User: A tryptophan sits on a strand in this binding site, with helices and loops around it. The target is the putative transposase OrfB from the FCB group, possibly just one domain of it, and I have a 66-residue minibinder against it.

Target: MKESQLLKTQHKRQPKTYARYRIVTPQAPLEVIEMDIKYIWITQARRYAFILTIIDTFTRAVLHWRVGFSMKSGDVKKAWEQVIIDHLQPADILTKGVHVEIRNDNGPQFGSKIIQSFFKENYLNQVFTHPYTPQENGHVESFHNILSKSLGNNNFWDIGQLTQRLTIFPVFRIGHPFLKFRVY

Starting binder: SKEHVERLIKEIEGLLEKARKKATTPEQKEIVKEFEKFLEELKAYSGDVHAQLVSLRQAVRTFLEQ

Predicted complex (target, then binder):
Amino acid sequence: MKESQLLKTQHKRQPKTYARYRIVTPQAPLEVIEMDIKYIWITQARRYAFILTIIDTFTRAVLHWRVGFSMKSGDVKKAWEQVIIDHLQPADILTKGVHVEIRNDNGPQFGSKIIQSFFKENYLNQVFTHPYTPQENGHVESFHNILSKSLGNNNFWDIGQLTQRLTIFPVFRIGHPFLKFRVY
Amino acid sequence: SKEHVERLIKEIEGLLEKARKKATTPEQKEIVKEFEKFLEELKAYSGDVHAQLVSLRQAVRTFLEQ
Repeated sequence: MKESQLLKTQHKRQPKTYARYRIVTPQAPLEVIEMDIKYIWITQARRYAFILTIIDTFTRAVLHWRVGFSMKSGDVKKAWEQVIIDHLQPADILTKGVHVEIRNDNGPQFGSKIIQSFFKENYLNQVFTHPYTPQENGHVESFHNILSKSLGNNNFWDIGQLTQRLTIFPVFRIGHPFLKFRVY
Repeated sequence: SKEHVERLIKEIEGLLEKARKKATTPEQKEIVKEFEKFLEELKAYSGDVHAQLVSLRQAVRTFLEQ
């Protein structure tokens, strides 16, 4: 047994930071980012697909989304690696003095050691919502409500069908400048 | 930066060329036309469109990967 792999790095588990205010009113892009996971039934596979959505609360732009039959902490990390490359690094805000706020619920994928360490190493301030307090993650909740309405009562046959529908929806509903950045 | 946005637009234009060639069904062709329309709207917008351009790039890349 490789005991050094199990015991050599004793990470102190950082306490979770919980939201201190319910209404998010950022003054600039990439100040507060919200994420959540939505479930959609896939008929052929007889299982749920997961949609991870990451939204900037100022512009209402979907910074990244990921769809799959698996959405574990590693998948969440891969999504955030892309958010860093595409949005945060070009904005030059991954520094100790900034600490972009990331809001999420208490889902096990978000509270894992992998995710918390990843955010801390990248100067991202992870903030957890309180139980039964959806207002604290209101932008991504609103997006998913609008997404659900757009998808209707569809039982998608396969995940490719769902994926194709998702490529259109984020482009035309969130982040479109002529829609005044409304989330519906 | 302005240079960064211009490079991103050029990249998306290249991806759309590939998407146009890949699109074979009427539905796929309509999706590509909507991508092209959105890019032109973003290019004409006077404000900051970086996040929207990145979102469009992901959509086009996803279309190409299917």

How do they meet?

Advisor: Every structure and binding outcome here comes from prediction, and none from measurement. That tryptophan, target W65, meets Q58 and T62 on the binder's third helix. The same helix reaches target D86, H87 and T167, while the second helix lies along target Q164, I168, V171 and F172. Each mutant is compared with the reference, the best design so far.

User: If I introduce E34P, does predicted binding go down?

Advisor: Yes, it drops. Binder E34, in the second helix, rests against target F172, whereas the proline mutant has no reliably modelled placement. Proline lacks the backbone NH a helix needs, so it probably distorts this segment. The starting design remains the reference.

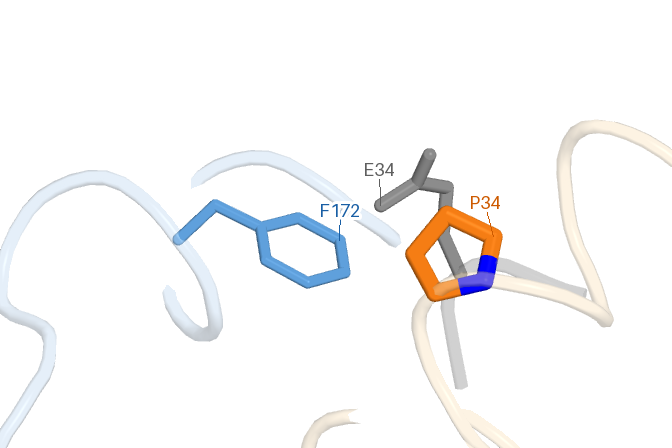
E34P near target F172, with the old side chain in gray, the new one in orange and target residues in blue. Here and below, any dashes link polar atoms that lie close in one sampled model; a bond that most other predictions lack is treated as absent in the text.

User: Assuming the A59S mutant were built, would it be expected to beat the reference?

Advisor: Most likely, yes, and by a wide margin. Binder A59, in the third helix, sits against target T167. Serine keeps that contact and adds a hydrogen bond to the T167 backbone. Its hydroxyl seems small enough to fit while supplying a polar partner. This mutant becomes the reference.

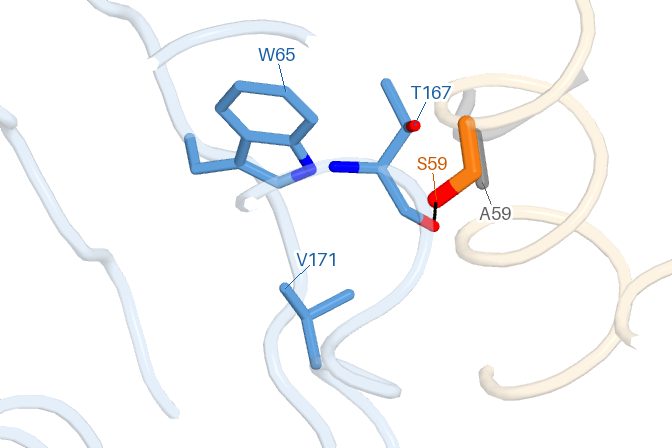
A59S with target W65, T167 and V171.

User: Give me a call on Q52E with Q66L: keep, cut, or indifferent?

Advisor: Keep; predicted binding improves. In the reference, binder Q52 on the third helix only grazes target A61, while glutamate, a good acceptor, hydrogen-bonds to target H176. At the binder's tail, Q66 hydrogen-bonds to the backbone of target G160 and touches T163. Leucine gives up that bond and lies against T163 and Q164. Binder Q28 also gains a hydrogen bond to target Q164. Neither substitution can take the credit alone, and both join A59S in the reference.

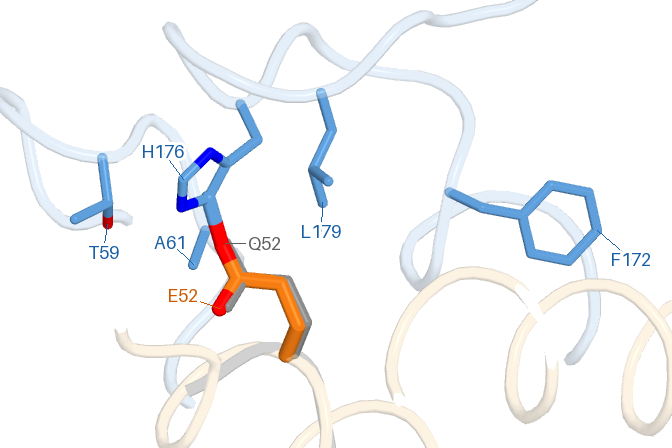
Q52E with target A61, H176 and L179.

User: Is the T62V mutant predicted to bind more strongly?

Advisor: No, it appears comparable. Threonine and valine have similar branched shapes, and either one at this third-helix position sits against target W65 and T167, so the hydroxyl looks dispensable. Binder H50 picks up a contact with target P90, to no evident benefit. The reference keeps T62.

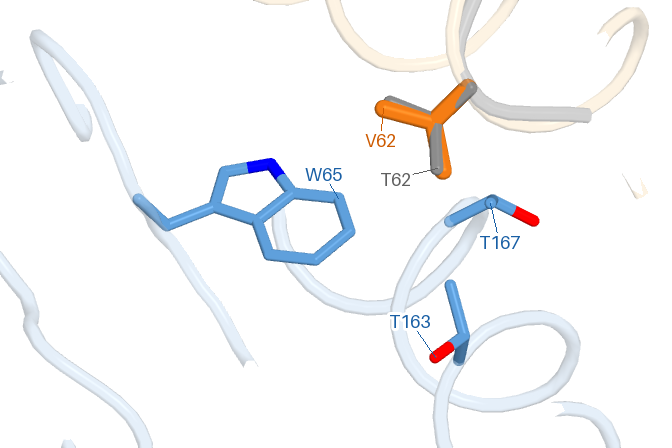
T62V with target W65, T163 and T167.

User: Classify the predicted effect of F35Y plus T62V on affinity: enhancing, neutral, or detrimental?

Advisor: Strongly detrimental. Binder F35, in the second helix, leans on target T167, and tyrosine hydrogen-bonds to both the side chain and backbone of that residue. V62 preserves the contacts with W65 and T167. However, binder Q28 loses its bond to target Q164, and binder Y45 leaves target L179. Since T62V alone is neutral, suspicion falls on F35Y, despite its new hydrogen bonds.

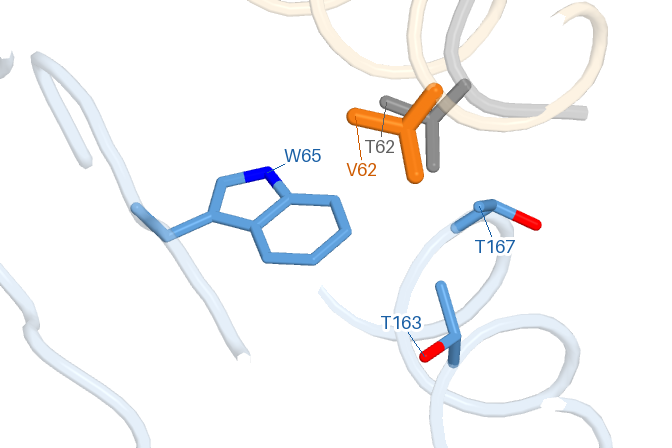
T62V, in the mutant that also carries F35Y, with target W65, T163 and T167.

User: If I put in F38Y, does modelled binding go down?

Advisor: No, it holds steady. Binder F38, further along the second helix, covers target V171, and the tyrosine ring does the same. The added hydroxyl apparently finds room, and binder Y45 loses touch with target L179 at no clear cost. F38 stays.

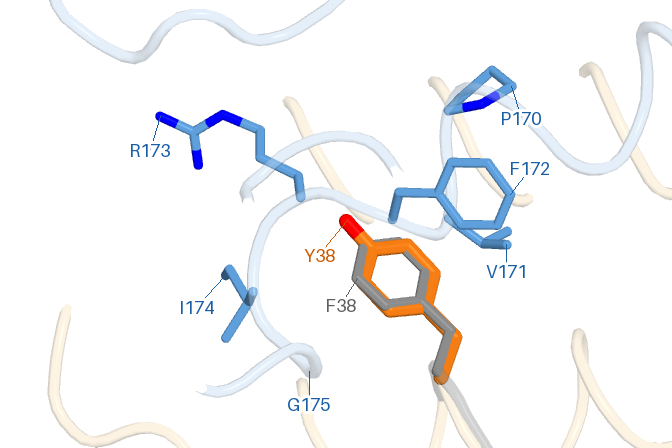
F38Y beside the target stretch from P170 to G175.

User: Would F38Y and T62V together be expected to beat the reference?

Advisor: Probably not; they'd be even. Binder Y38 now reaches target F172 as well as V171, and V62 sits where threonine does, against W65 and T167. Two individually neutral substitutions remain neutral together, and neither is carried forward.

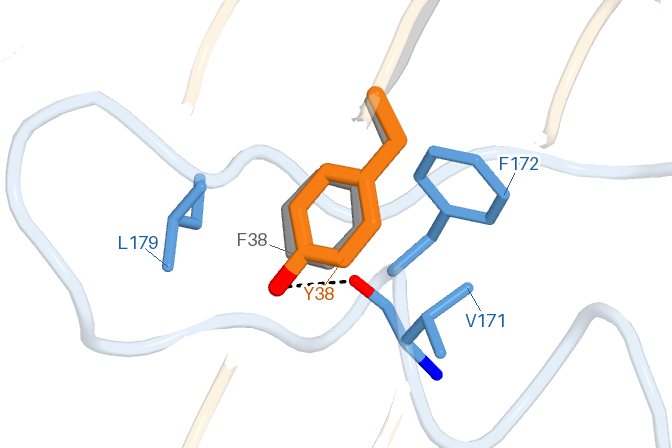
F38Y, in the mutant that also carries T62V, with target V171, F172 and L179.

User: What's your call on F38Y with V54A: keep, cut, or indifferent?

Advisor: Cut; predicted binding worsens sharply. In the reference, binder F38 meets target V171, and V54 on the third helix nestles against target D86 and H87. The mutant's position on the target is too uncertain to read new contacts. F38Y is tolerated alone, which points toward the smaller side chain at 54, or the combination.

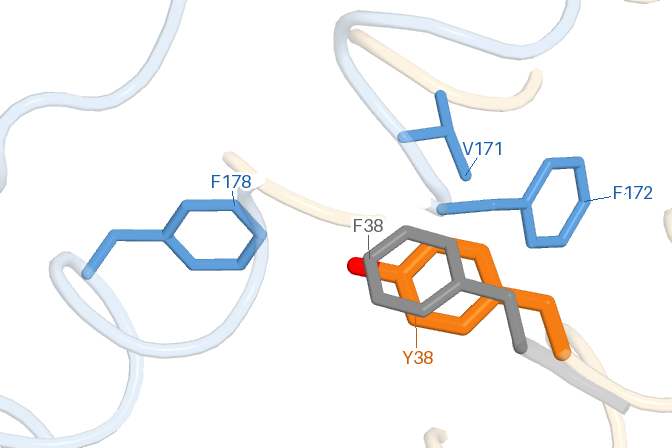
F38Y, in the mutant that also carries V54A, with target V171, F172 and F178.

User: Is a mutant with F35Y and V54A predicted to bind more strongly?

Advisor: No, it appears to bind far more weakly. It alters both the binder ring against target T167 and the valine against target D86 and H87. No dependable binding arrangement emerges, and this pair cannot show how much each substitution contributes.

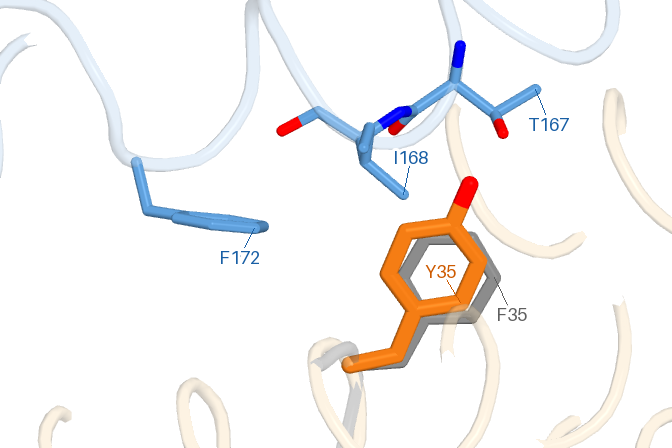
F35Y, with the double mutant laid onto the earlier design's pose, beside target T167, I168 and F172.

User: How would you classify the computed effect of F35Y alone?

Advisor: Strongly detrimental. Binder F35 rests on target T167, but with tyrosine the binder has no convincing placement. One added hydroxyl is enough for that, so the hydrogen bonds modelled alongside T62V deserve little trust. The ring may occupy a snug space that suits a nonpolar tip.

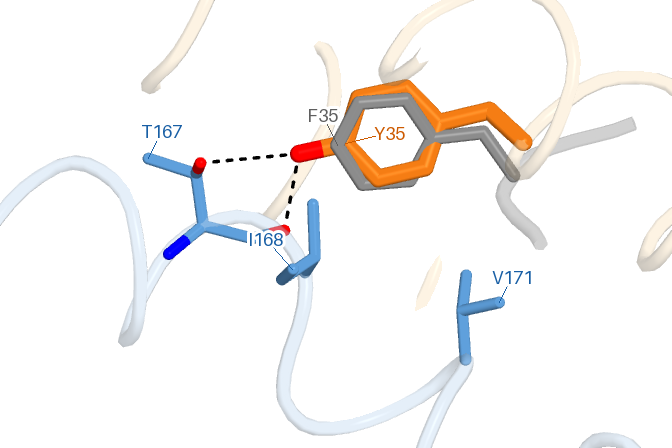
F35Y with target T167, I168 and V171.

User: And if I introduce only V54A, does predicted binding go down?

Advisor: Yes, it drops steeply. Binder V54 fits against target D86 and H87, while alanine hardly reaches them, and the bond from binder Q28 to target Q164 disappears too. Valine's methyl groups probably fill space that helps seat the third helix. The reference retains V54.

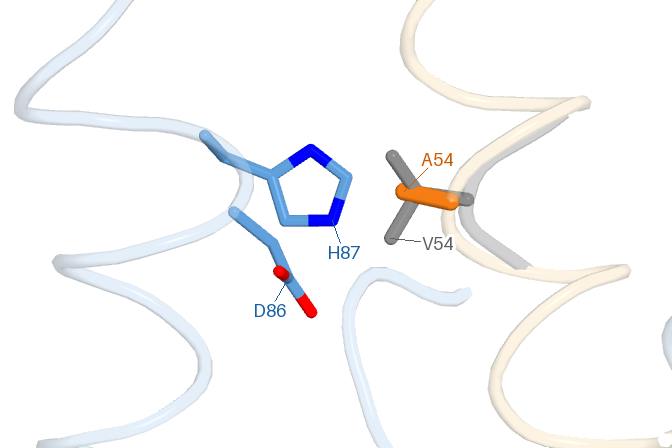
V54A with target D86 and H87.

User: Assuming A51P were built, would it be expected to outdo the reference?

Advisor: Probably not; they'd be about level. Binder A51 skims target A61, L63 and H87, and proline settles more firmly against A61. Binder E27 gains a hydrogen bond to target Q164, while binder Y45 slips off target L179. Position 51 is near the start of the third helix, where proline is generally easier to accommodate than mid-helix. A51 stays.

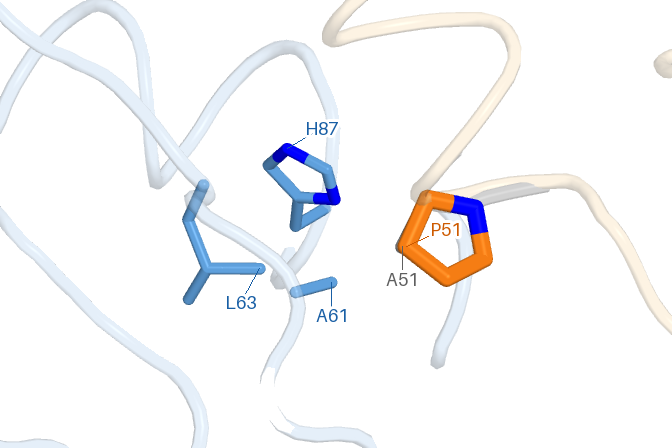
A51P with target A61, L63 and H87.

User: Keep, cut, or indifferent on K37D with Y45K?

Advisor: Cut; modelled binding worsens. Binder K37, on the second helix, lies near the similarly positive target R182, but aspartate makes no lasting contact in its place. Binder Y45, in a loop, lies against target F178 and L179, and lysine holds neither. Binder E30 does gain a salt bridge to R182. Losing the aromatic contact may outweigh the better charge pairing, though the two substitutions are not separated.

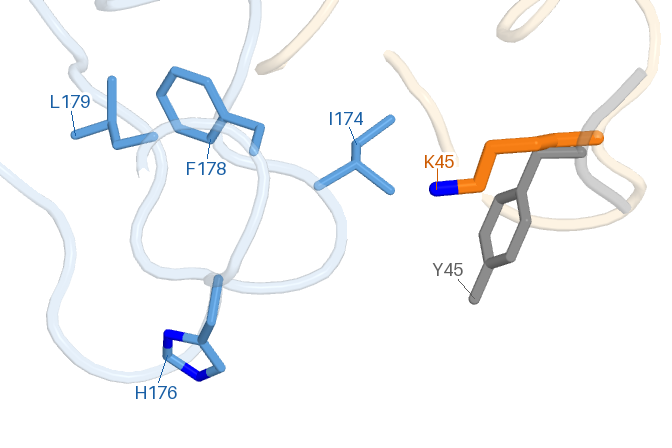
Y45K, in the mutant that also carries K37D, with target H176, F178 and L179.

User: Is F38M predicted to bind the target more strongly?

Advisor: No, it looks much the same. Methionine keeps the phenylalanine's contact with target V171 and extends to F172, while binder Y45 parts from target L179. A flexible hydrophobic chain seems to serve as well as a ring here. The reference is unchanged.

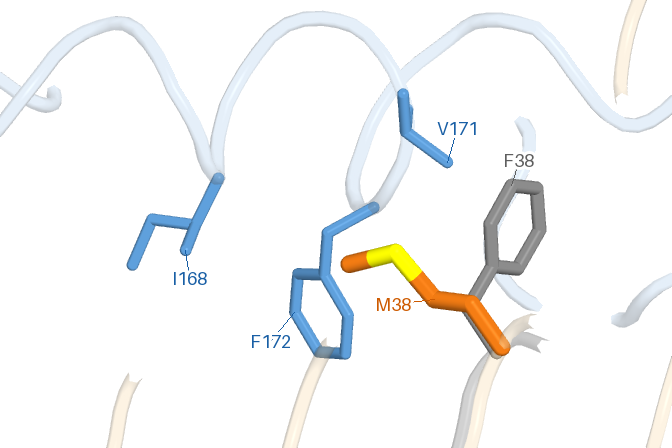
F38M with target I168, V171 and F172.

User: Is the predicted effect of E34R enhancing, neutral, or detrimental?

Advisor: Detrimental. Binder E34 lies against target F172, whereas arginine only brushes I168 and F172, and the contact between binder Y45 and target L179 goes. The looser fit may matter, as may placing a positive charge near a target loop bearing R173 and R182. E34 stays.

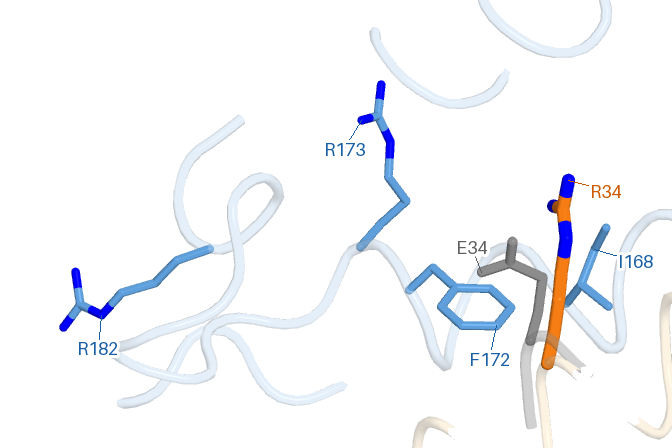
E34R with target I168, F172, R173 and R182.

User: If I combine E34M and V54N, does computed binding go down?

Advisor: Yes, it falls a long way. Binder M34 makes only glancing contact with target I168 and F172, loosening glutamate's hold on F172. Binder N54 keeps valine's contacts with target D86 and H87 and adds a hydrogen bond to the D86 backbone, while binder H50 gains contact with target P90. These contacts don't explain so large a loss. Both positions are sensitive in other mutants, so either could be responsible.

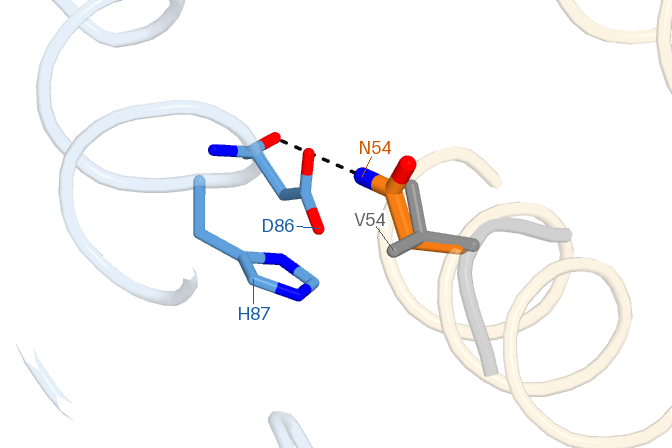
V54N, in the mutant that also carries E34M, with target D86 and H87.

User: Would an F38L mutant be expected to beat the reference?

Advisor: Probably not; they'd be even. Leucine, like phenylalanine, covers target V171, and it also touches target R182. Binder Y45 again lets go of target L179. Position 38 appears to accept varied bulky, largely hydrophobic side chains, so the reference stands.

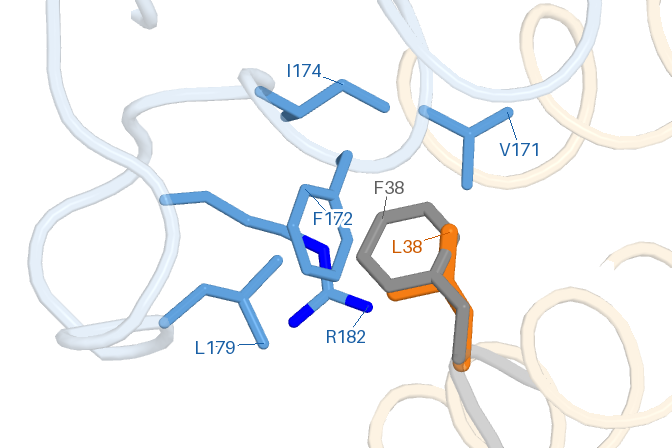
F38L with target V171, F172, L179 and R182.

User: Give me a call on F35N: keep, cut, or indifferent?

Advisor: Cut; predicted binding is much worse. Asparagine replaces the binder ring against target T167 with a short polar group, and the complex can no longer be modelled with any assurance. With both a larger and a smaller replacement faring badly, this spot seems to favor phenylalanine's size and nonpolar character together.

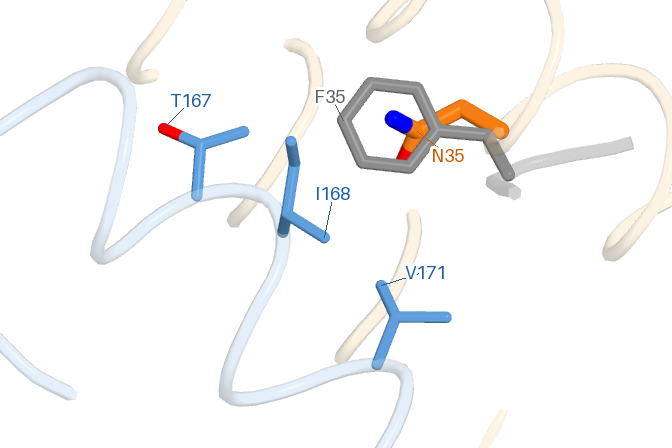
F35N with target T167, I168 and V171.

User: Which design comes out best, and what does this target want?

Advisor: The best carries A59S, Q52E and Q66L. It is predicted to bind far better than the start, with a confidently modelled interface.

Final binder: SKEHVERLIKEIEGLLEKARKKATTPEQKEIVKEFEKFLEELKAYSGDVHAELVSLRQSVRTFLEL

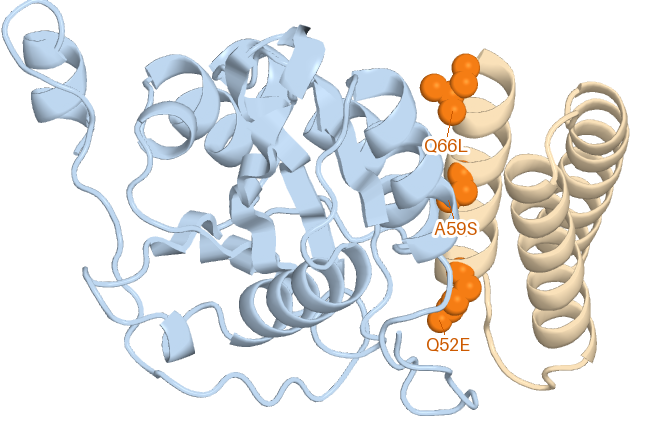
The whole final complex, with the target in pale blue, the binder in pale orange and side chains that differ from the start as orange spheres.

The predictions favor a small hydrogen-bonding side chain at binder position 59, where serine reaches the backbone of target T167, and phenylalanine at 35 against the same residue. They favor valine at 54 against target D86 and H87, and glutamate at 34 against target F172. Binder E52 and L66 help as a pair, meeting target H176 and the T163 and Q164 surface respectively.

The modelled interface also includes hydrogen bonds from binder Q58 to target W65, Q28 to Q164, and H50 and S55 to the backbones of D86 and V62. Binder R57 forms a salt bridge with target D86, and binder I31 meets target Q164 and I168. None of these binder positions is varied, so their individual worth is unknown.

There is latitude at binder 38, where phenylalanine, tyrosine, methionine and leucine all cover target V171, at 62 for threonine or valine, and at 51 for alanine or proline. The predictions argue against polar replacements at 35, shrinking 54, proline or arginine at 34, and the pairs K37D with Y45K and E34M with V54N. They favor an added hydrogen bond where the surrounding fit is preserved, but a new bond alone is no guarantee of improvement.